Designing a minibinder against a Bacillus head-tail connector protein

The binder covered a mostly helical surface of the Bacillus head-tail connector protein, where aliphatic and aromatic side chains lay alongside polar and charged ones. All structures and binding effects described here were predictions drawn from modelled interfaces, and none was measured.

Target sequence: MDLEAIKNYLKVEHEEDDRQLLNQMAAAKSYIINGIGRYIEGHPQFELVLQMLVQHWYENKGIYESGEPAYLSLLLLKIY

Starting binder, 73 residues: SKEAEREIEEIRREKVEALARNPESFIEEGKELLKRAERLLRKYPGKKAALTAFMIDLRMVILKLEDRKADNN

Predicted structure:
Amino acid sequence: MDLEAIKNYLKVEHEEDDRQLLNQMAAAKSYIINGIGRYIEGHPQFELVLQMLVQHWYENKGIYESGEPAYLSLLLLKIY
Amino acid sequence: SKEAEREIEEIRREKVEALARNPESFIEEGKELLKRAERLLRKYPGKKAALTAFMIDLRMVILKLEDRKADNN
Repeated sequence: MDLEAIKNYLKVEHEEDDRQLLNQMAAAKSYIINGIGRYIEGHPQFELVLQMLVQHWYENKGIYESGEPAYLSLLLLKIY
Repeated sequence: SKEAEREIEEIRREKVEALARNPESFIEEGKELLKRAERLLRKYPGKKAALTAFMIDLRMVILKLEDRKADNN
């Protein structure tokens, strides 16, 4: 997944936020690794989650209550 | 709206309860919750942030369960 693919998914046609998007892409990959345990390059489901995370953070100015339920769900899976 | 907030809390609660009951069988229940969340997103576009966050978490849970299942094979 590269910057052009993310920009295409978000329908962003300017370059003003390119550095921000690259940082959010790296943060999204880290978020997935922390939750699932790995990130599989080229895997469609991992790429979809990455795109949705970047879109979510980008549209909410990078500040977002990700929701207690999200982390709680992952915690329950980690325990089990 | 109050109705939208109530419906979103309902699917959040159902997710937690289903996972607590039996995480290993959650994949199918999780997919059903995704369909409900997508319908709510169309019904309440003003709740896009909350619903997409719910859907992201849900997809991560399902993907973790599917990845765990593949490792057992």

The binder's third helix supplied most of the initial interface. Its Ile56, Met60 and Leu63 lay against a largely nonpolar target patch that included Ile36, Phe46, Val49 and Met52, with salt bridges toward either end. The first helix and a loop added further contacts. This sequence was the first working design.

The Asp57Glu + Leu63Ile variant was predicted to be strongly detrimental to binding. Asp57 had touched target Ala70 and hydrogen-bonded to Ser73, while Leu63 had rested on target Ile36, Gln45 and Phe46. The variant could not be placed reliably, so neither substitution could be singled out.

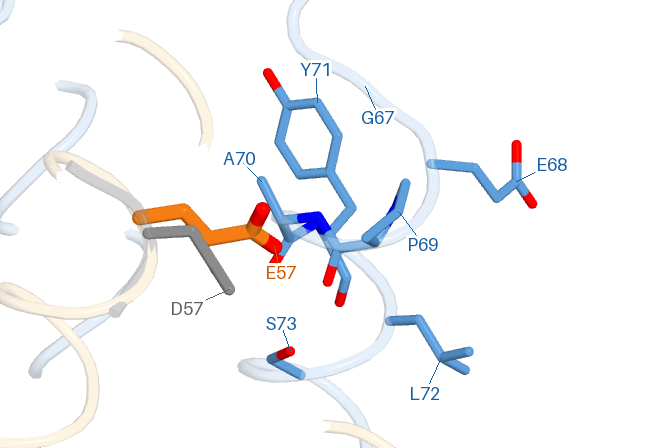
Asp57Glu overlaid on the earlier pose near target Ala70 and Ser73, with the old side chain gray, the new one orange and target residues blue. Only one of the repeated predictions is pictured each time, with dashes for its possible hydrogen bonds; the text follows the consensus of the predictions, so the two can differ.

Ala50Ile + Asp57Asn gave a far worse predicted binder. Ala50 had made no consistent target contact, and asparagine kept the size of Asp57 while removing its charge near target Ser73. Either added bulk or altered hydrogen bonding might have mattered, but the new interface was too uncertain to tell.

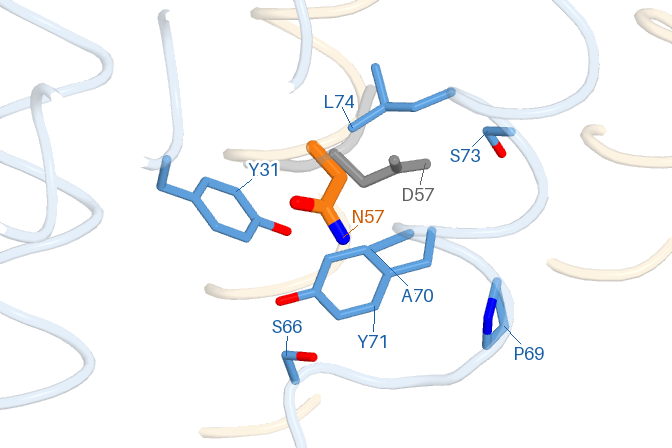
Asp57Asn overlaid on the earlier pose, beside target Ala70 and Ser73.

After Arg12Pro + Pro23Ile, the modelled interface was plausibly much less stable. Arg12 had lacked a steady partner, and Pro23, in the binder's loop, had leaned on target Tyr80. No dependable arrangement emerged. A new proline may have disrupted the first helix, and losing one may have loosened the loop.

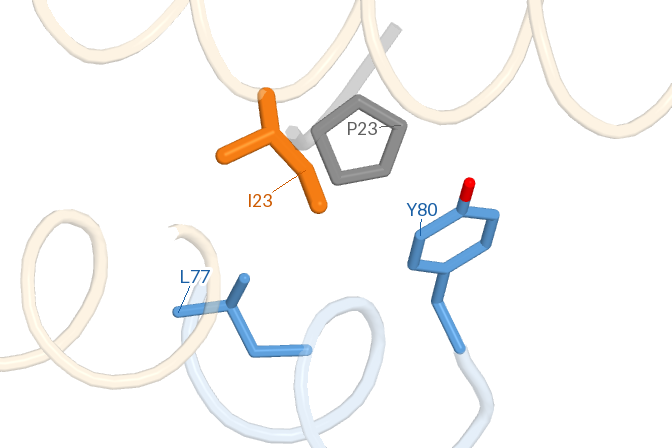
Pro23Ile superimposed on the earlier pose, near target Leu77 and Tyr80.

Against the target, Lys48Gly + Leu65Asn was predicted to perform far worse than the working design. It removed the lysine that paired with target Glu59 and the leucine that met target Leu77. Both replacements also favor helices less, which may have contributed, though the variant's placement was unresolved.

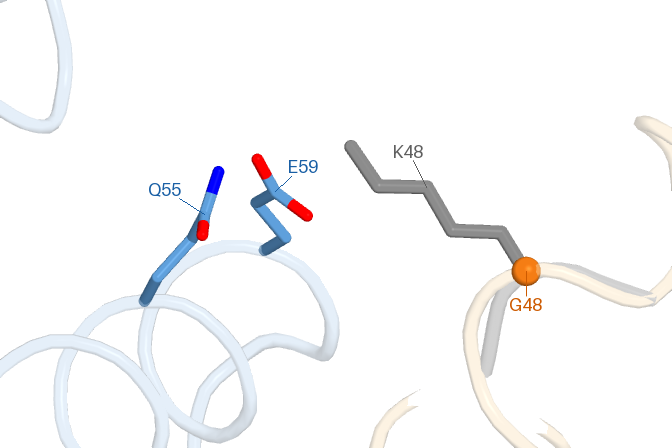
Lys48Gly overlaid on the earlier pose, with target Gln55 and Glu59.

The computed verdict on Ile56Val + Val61Ser was strongly unfavorable. Ile56 had nestled against target Met52, Leu53 and His56, whereas Val61 had only grazed target Ser73, Leu74 and Leu77. The new contacts were uncertain, but both substitutions reduced nonpolar surface on the binding helix, a possible cause.

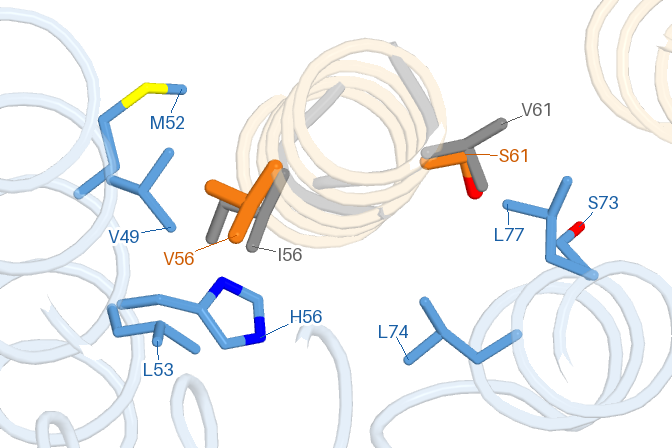
Ile56Val + Val61Ser on the earlier pose, near target Met52, Leu53 and Leu74.

Val61Phe + Asp67Glu made a much poorer binder in the prediction. A bulky ring replaced the lightly contacting Val61, and a longer acid replaced the aspartate paired with target Arg38. Since charge was preserved, shape may have been responsible, but there was no trustworthy complex to inspect.

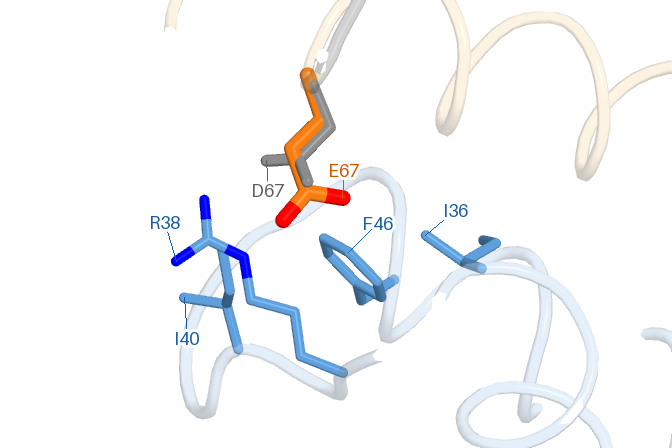
Asp67Glu superimposed on the earlier pose, beside target Arg38 and Phe46.

The interface after Pro23Gln + Asp57Glu was expected to be less stable. The substitutions altered the loop residue facing target Tyr80 and lengthened the acid that had bonded to target Ser73. With the binder's position in doubt, contacts offered no explanation.

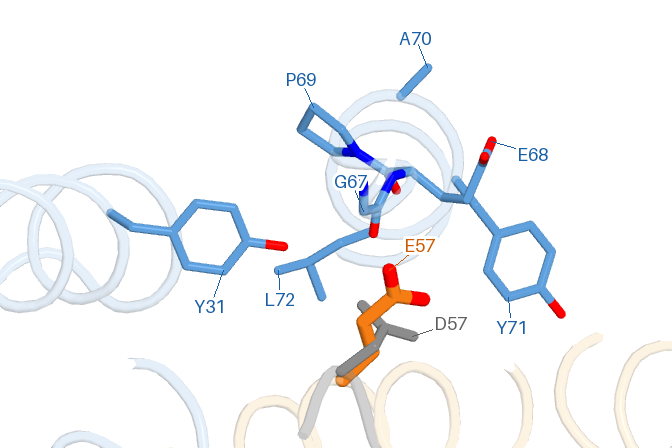
Asp57Glu near target Pro69, Ala70 and Tyr71.

Ala49Leu + Ala53Ser performed worse than the working design in the modelling. Both alanines had brushed target His56, with Ala49 also near target Asn60 and Ala53 near target Ser66. Small nonpolar side chains may suit this close approach, although the variant gave no clear binding geometry.

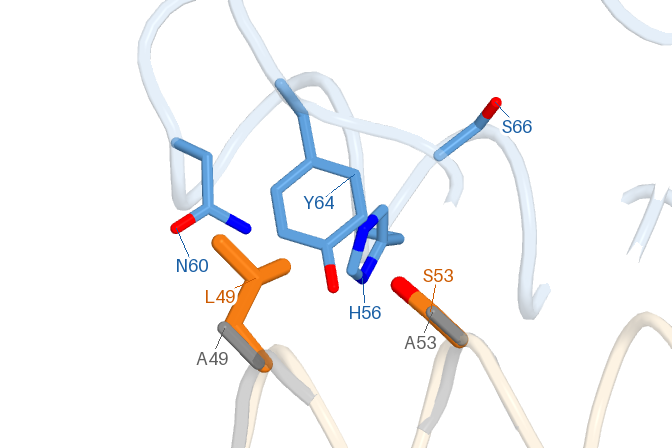
Ala49Leu + Ala53Ser on the earlier pose, with target His56, Asn60 and Ser66.

The Asp57Glu + Asp67Leu variant was predicted to be strongly beneficial. Leu67 exchanged the salt bridge to target Arg38 for packing against Arg38 and Phe46. Glu57 stayed against target Ala70 without the hydrogen bond to Ser73. Elsewhere, binder Met60 reached target Ile32, and binder Lys64 lost its hydrogen bond to the target's Ile36 backbone. Covering an aromatic ring and the arginine's hydrocarbon stem plausibly outweighed the polar losses. Asp57Glu had appeared in two poorer designs, which hinted at a role for Leu67 without isolating it. Both substitutions entered the working design.

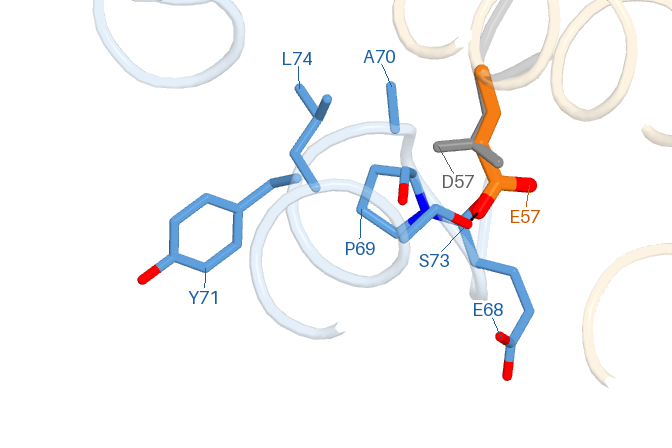
Asp57Glu beside target Ala70, Ser73 and Leu74.

Met60Thr + Leu67Glu yielded a far weaker predicted binder. Met60 had spanned target Tyr31, Ile32, Ile36 and Val49, a reach that threonine probably could not match, and glutamate put a charge where leucine had covered target Phe46. Lost nonpolar packing was a reasonable inference, though no reliable complex resulted.

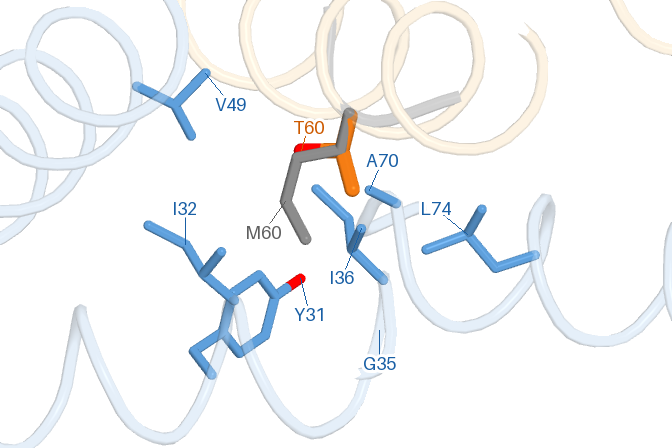
Met60Thr overlaid on the earlier pose, among target Tyr31, Ile32, Ile36 and Val49.

With Val61Tyr + Leu67Trp, the modelled interface was plausibly less stable. Trp67 retained target Arg38 and Phe46 and added Ile40 and His43, while binder Arg59 and Met60 gained target Val49 and Gly35, respectively. However, Val61 had by now settled against target Ser73 and Leu74, and Tyr61 only skimmed Ser73. The extra contacts may not have compensated for a poorer fit by one or both rings.

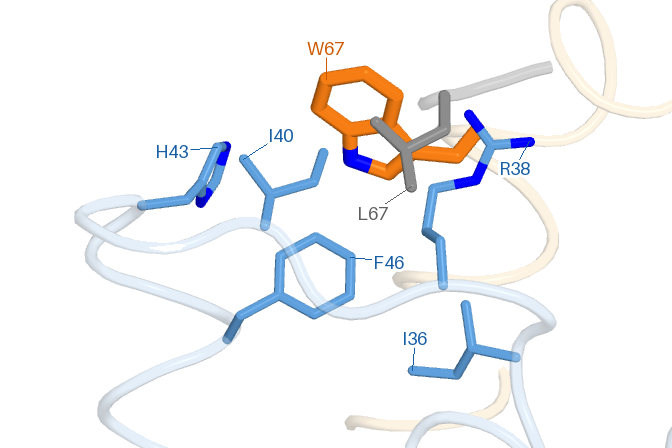
Leu67Trp with target Arg38, Ile40, His43 and Phe46.

Ala49Leu + Ile56Phe fell far below the working design in predicted binding. Leu49 made firmer contact with target Asn60 than alanine had. Phe56 kept target Met52 and Leu53 but traded His56 for Val49. The ring may have fitted this central patch poorly, although Ala49Leu had also featured in an earlier setback.

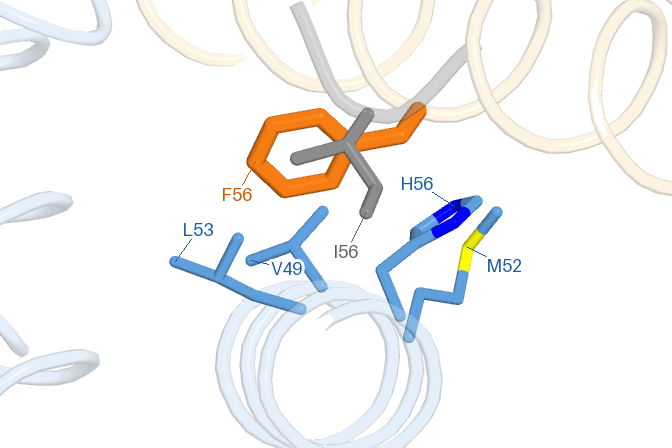
Ile56Phe among target Val49, Met52, Leu53 and His56.

For Leu63Gln + Leu67Phe, the computed effect was severely detrimental. The two leucines had shared target Phe46, with Leu63 also meeting target Ile36 and Gln45. A polar amide could have been costly to bury there, or the new ring could have crowded the site. The variant's contacts remained undetermined.

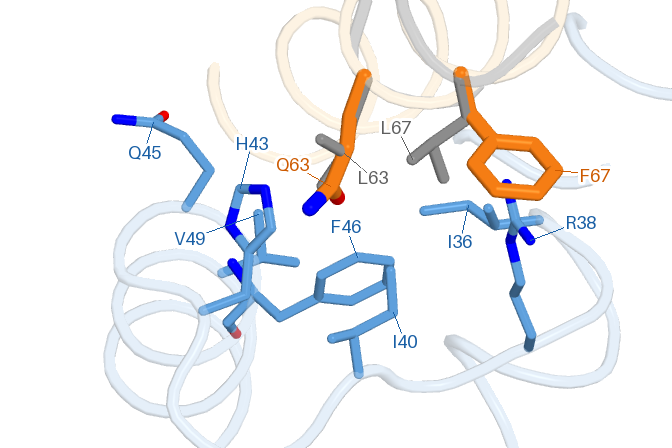
Leu63Gln + Leu67Phe on the earlier pose, near target Ile36, Arg38 and Phe46.

Arg59Gln + Lys64Arg produced a worse predicted binder. Arg59 had lain along target Leu48 and Met52, which the shorter glutamine scarcely reached. Arg64 kept target Ile36 and added Leu77, and binder Glu66 gained a hydrogen bond to target Gln45. Those gains may have been worth less than the packing of Arg59's long side chain.

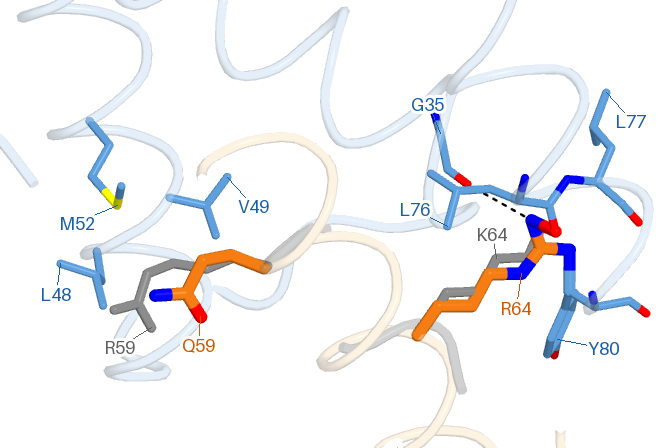
Arg59Gln + Lys64Arg with target Leu48, Met52 and Leu77.

The interface after Met60Ile + Leu67Asn was predicted to be far less stable. A branched residue replaced the flexible methionine among target Tyr31, Ile32, Ile36 and Val49, and an amide replaced the leucine on target Phe46. Either could have disturbed nonpolar packing, but the binder found no convincing position.

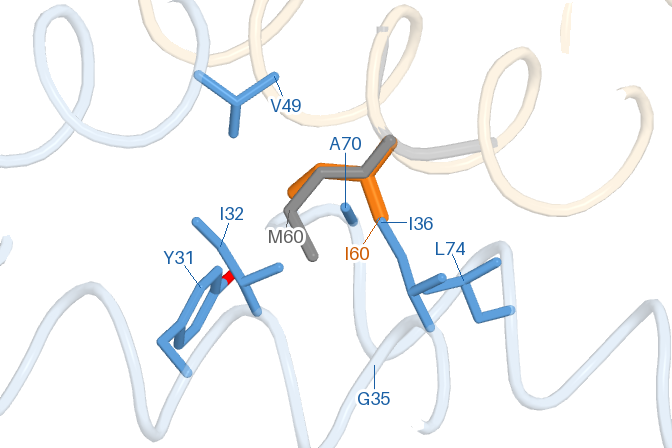
Met60Ile superimposed on the earlier pose, near target Tyr31, Ile36 and Val49.

Leu63Ile + Leu67Val performed about on par with the working design in the prediction. Ile63 preserved the contacts with target Ile36, Gln45 and Phe46. Val67 held target Phe46 but lost Arg38, and binder Arg59 picked up target Val49. This region appeared to tolerate other aliphatic shapes, but neither substitution was carried forward.

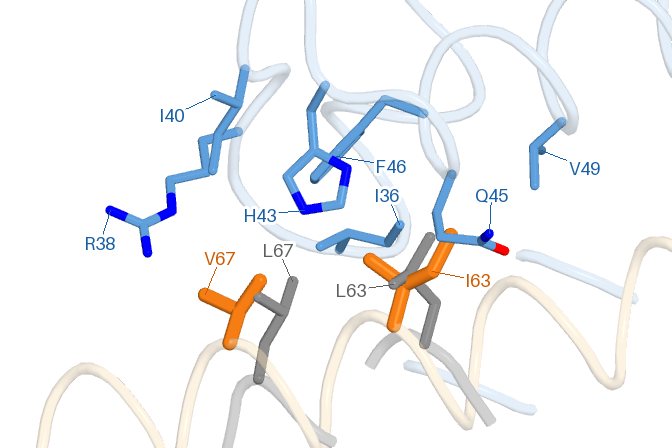
Leu63Ile + Leu67Val beside target Ile36, Arg38, Gln45 and Phe46.

The computed verdict on Val61Leu + Leu65Lys was favorable. Position 61 moved from target Ser73 and Leu74 onto Leu77, previously the partner of binder Leu65, while Lys65 hydrogen-bonded to the backbone of target Tyr80. The binder shifted, and its first helix gained contacts: Arg12 bonded to the backbone of target Pro69, and binder Lys15 and Leu19 met target Leu76. The benefit may have come from this wider rearrangement. Both substitutions joined the working design.

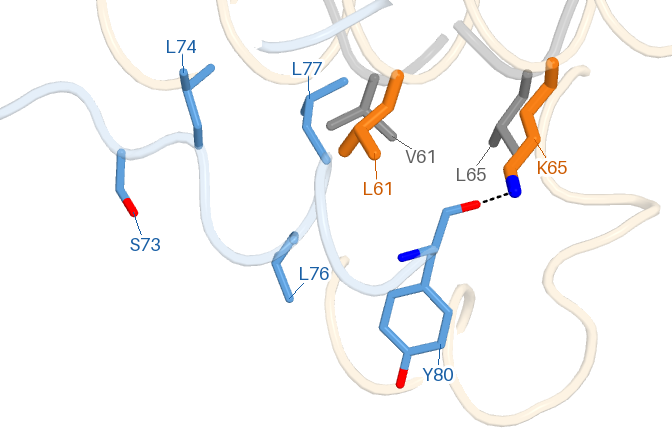
Val61Leu + Leu65Lys with target Ser73, Leu74, Leu77 and Tyr80.

Arg12Met + Asp71Glu gave a much worse predicted binder. Glu71 preserved the salt bridge to target Arg38, but methionine could not replace the arginine's hydrogen bond to the target's Pro69 backbone. The binder shifted, and although its Met60 gained target Gly35, its Lys15 and Leu19 left target Leu76, and Leu19 also left target Tyr80. This suggested that Arg12 had helped anchor the first helix. The working design was retained.

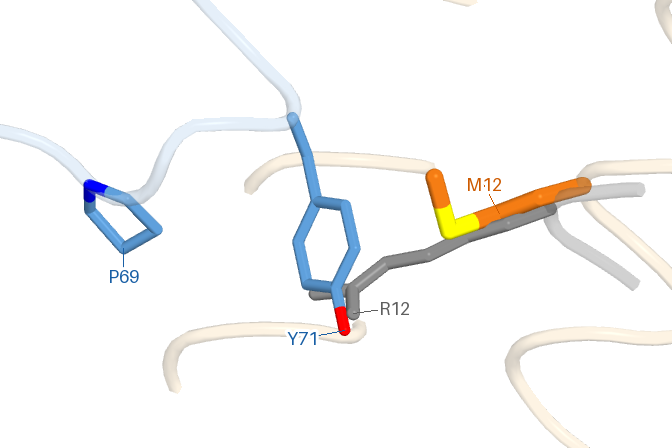
Arg12Met near target Pro69 and Tyr71.

The best design overall carried Asp57Glu + Val61Leu + Leu65Lys + Asp67Leu. Its interface was modelled with confidence, and it was predicted to bind far better than the starting sequence.

Final sequence: SKEAEREIEEIRREKVEALARNPESFIEEGKELLKRAERLLRKYPGKKAALTAFMIELRMLILKKELRKADNN

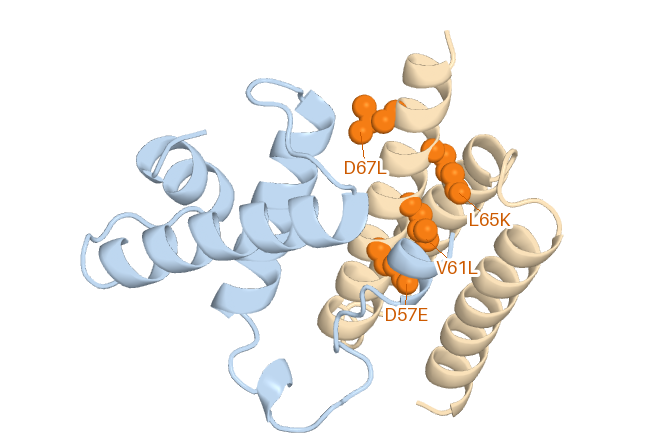
The whole final complex, with the target pale blue, the binder pale orange and side chains that differ from the start as orange spheres.

Because substitutions always came in pairs, preferences at single positions remained inferences. The predictions favored a nonpolar face on the binder's third helix: Ile56 against target Met52 and Leu53, flexible Met60 among target Tyr31, Ile32, Ile36 and Val49, and medium-sized aliphatic residues at 63 and 67 over target Phe46. They also favored a long side chain at 59 across target Leu48 and Met52, and Leu61 on target Leu77 together with binder Lys65.

Around that core, the favored design used binder Arg12, Lys64, Lys65 and Arg68 to hydrogen-bond to the target backbone, and Thr52 to bond to target His56. Binder Lys48 and Asp71 formed salt bridges with target Glu59 and Arg38, respectively. The predictions disfavored designs that put aromatic rings at binder positions 56, 61 or 67, shortened 56, 59 or 60, made 63 or 67 polar, enlarged Ala49, or replaced Arg12 or Pro23.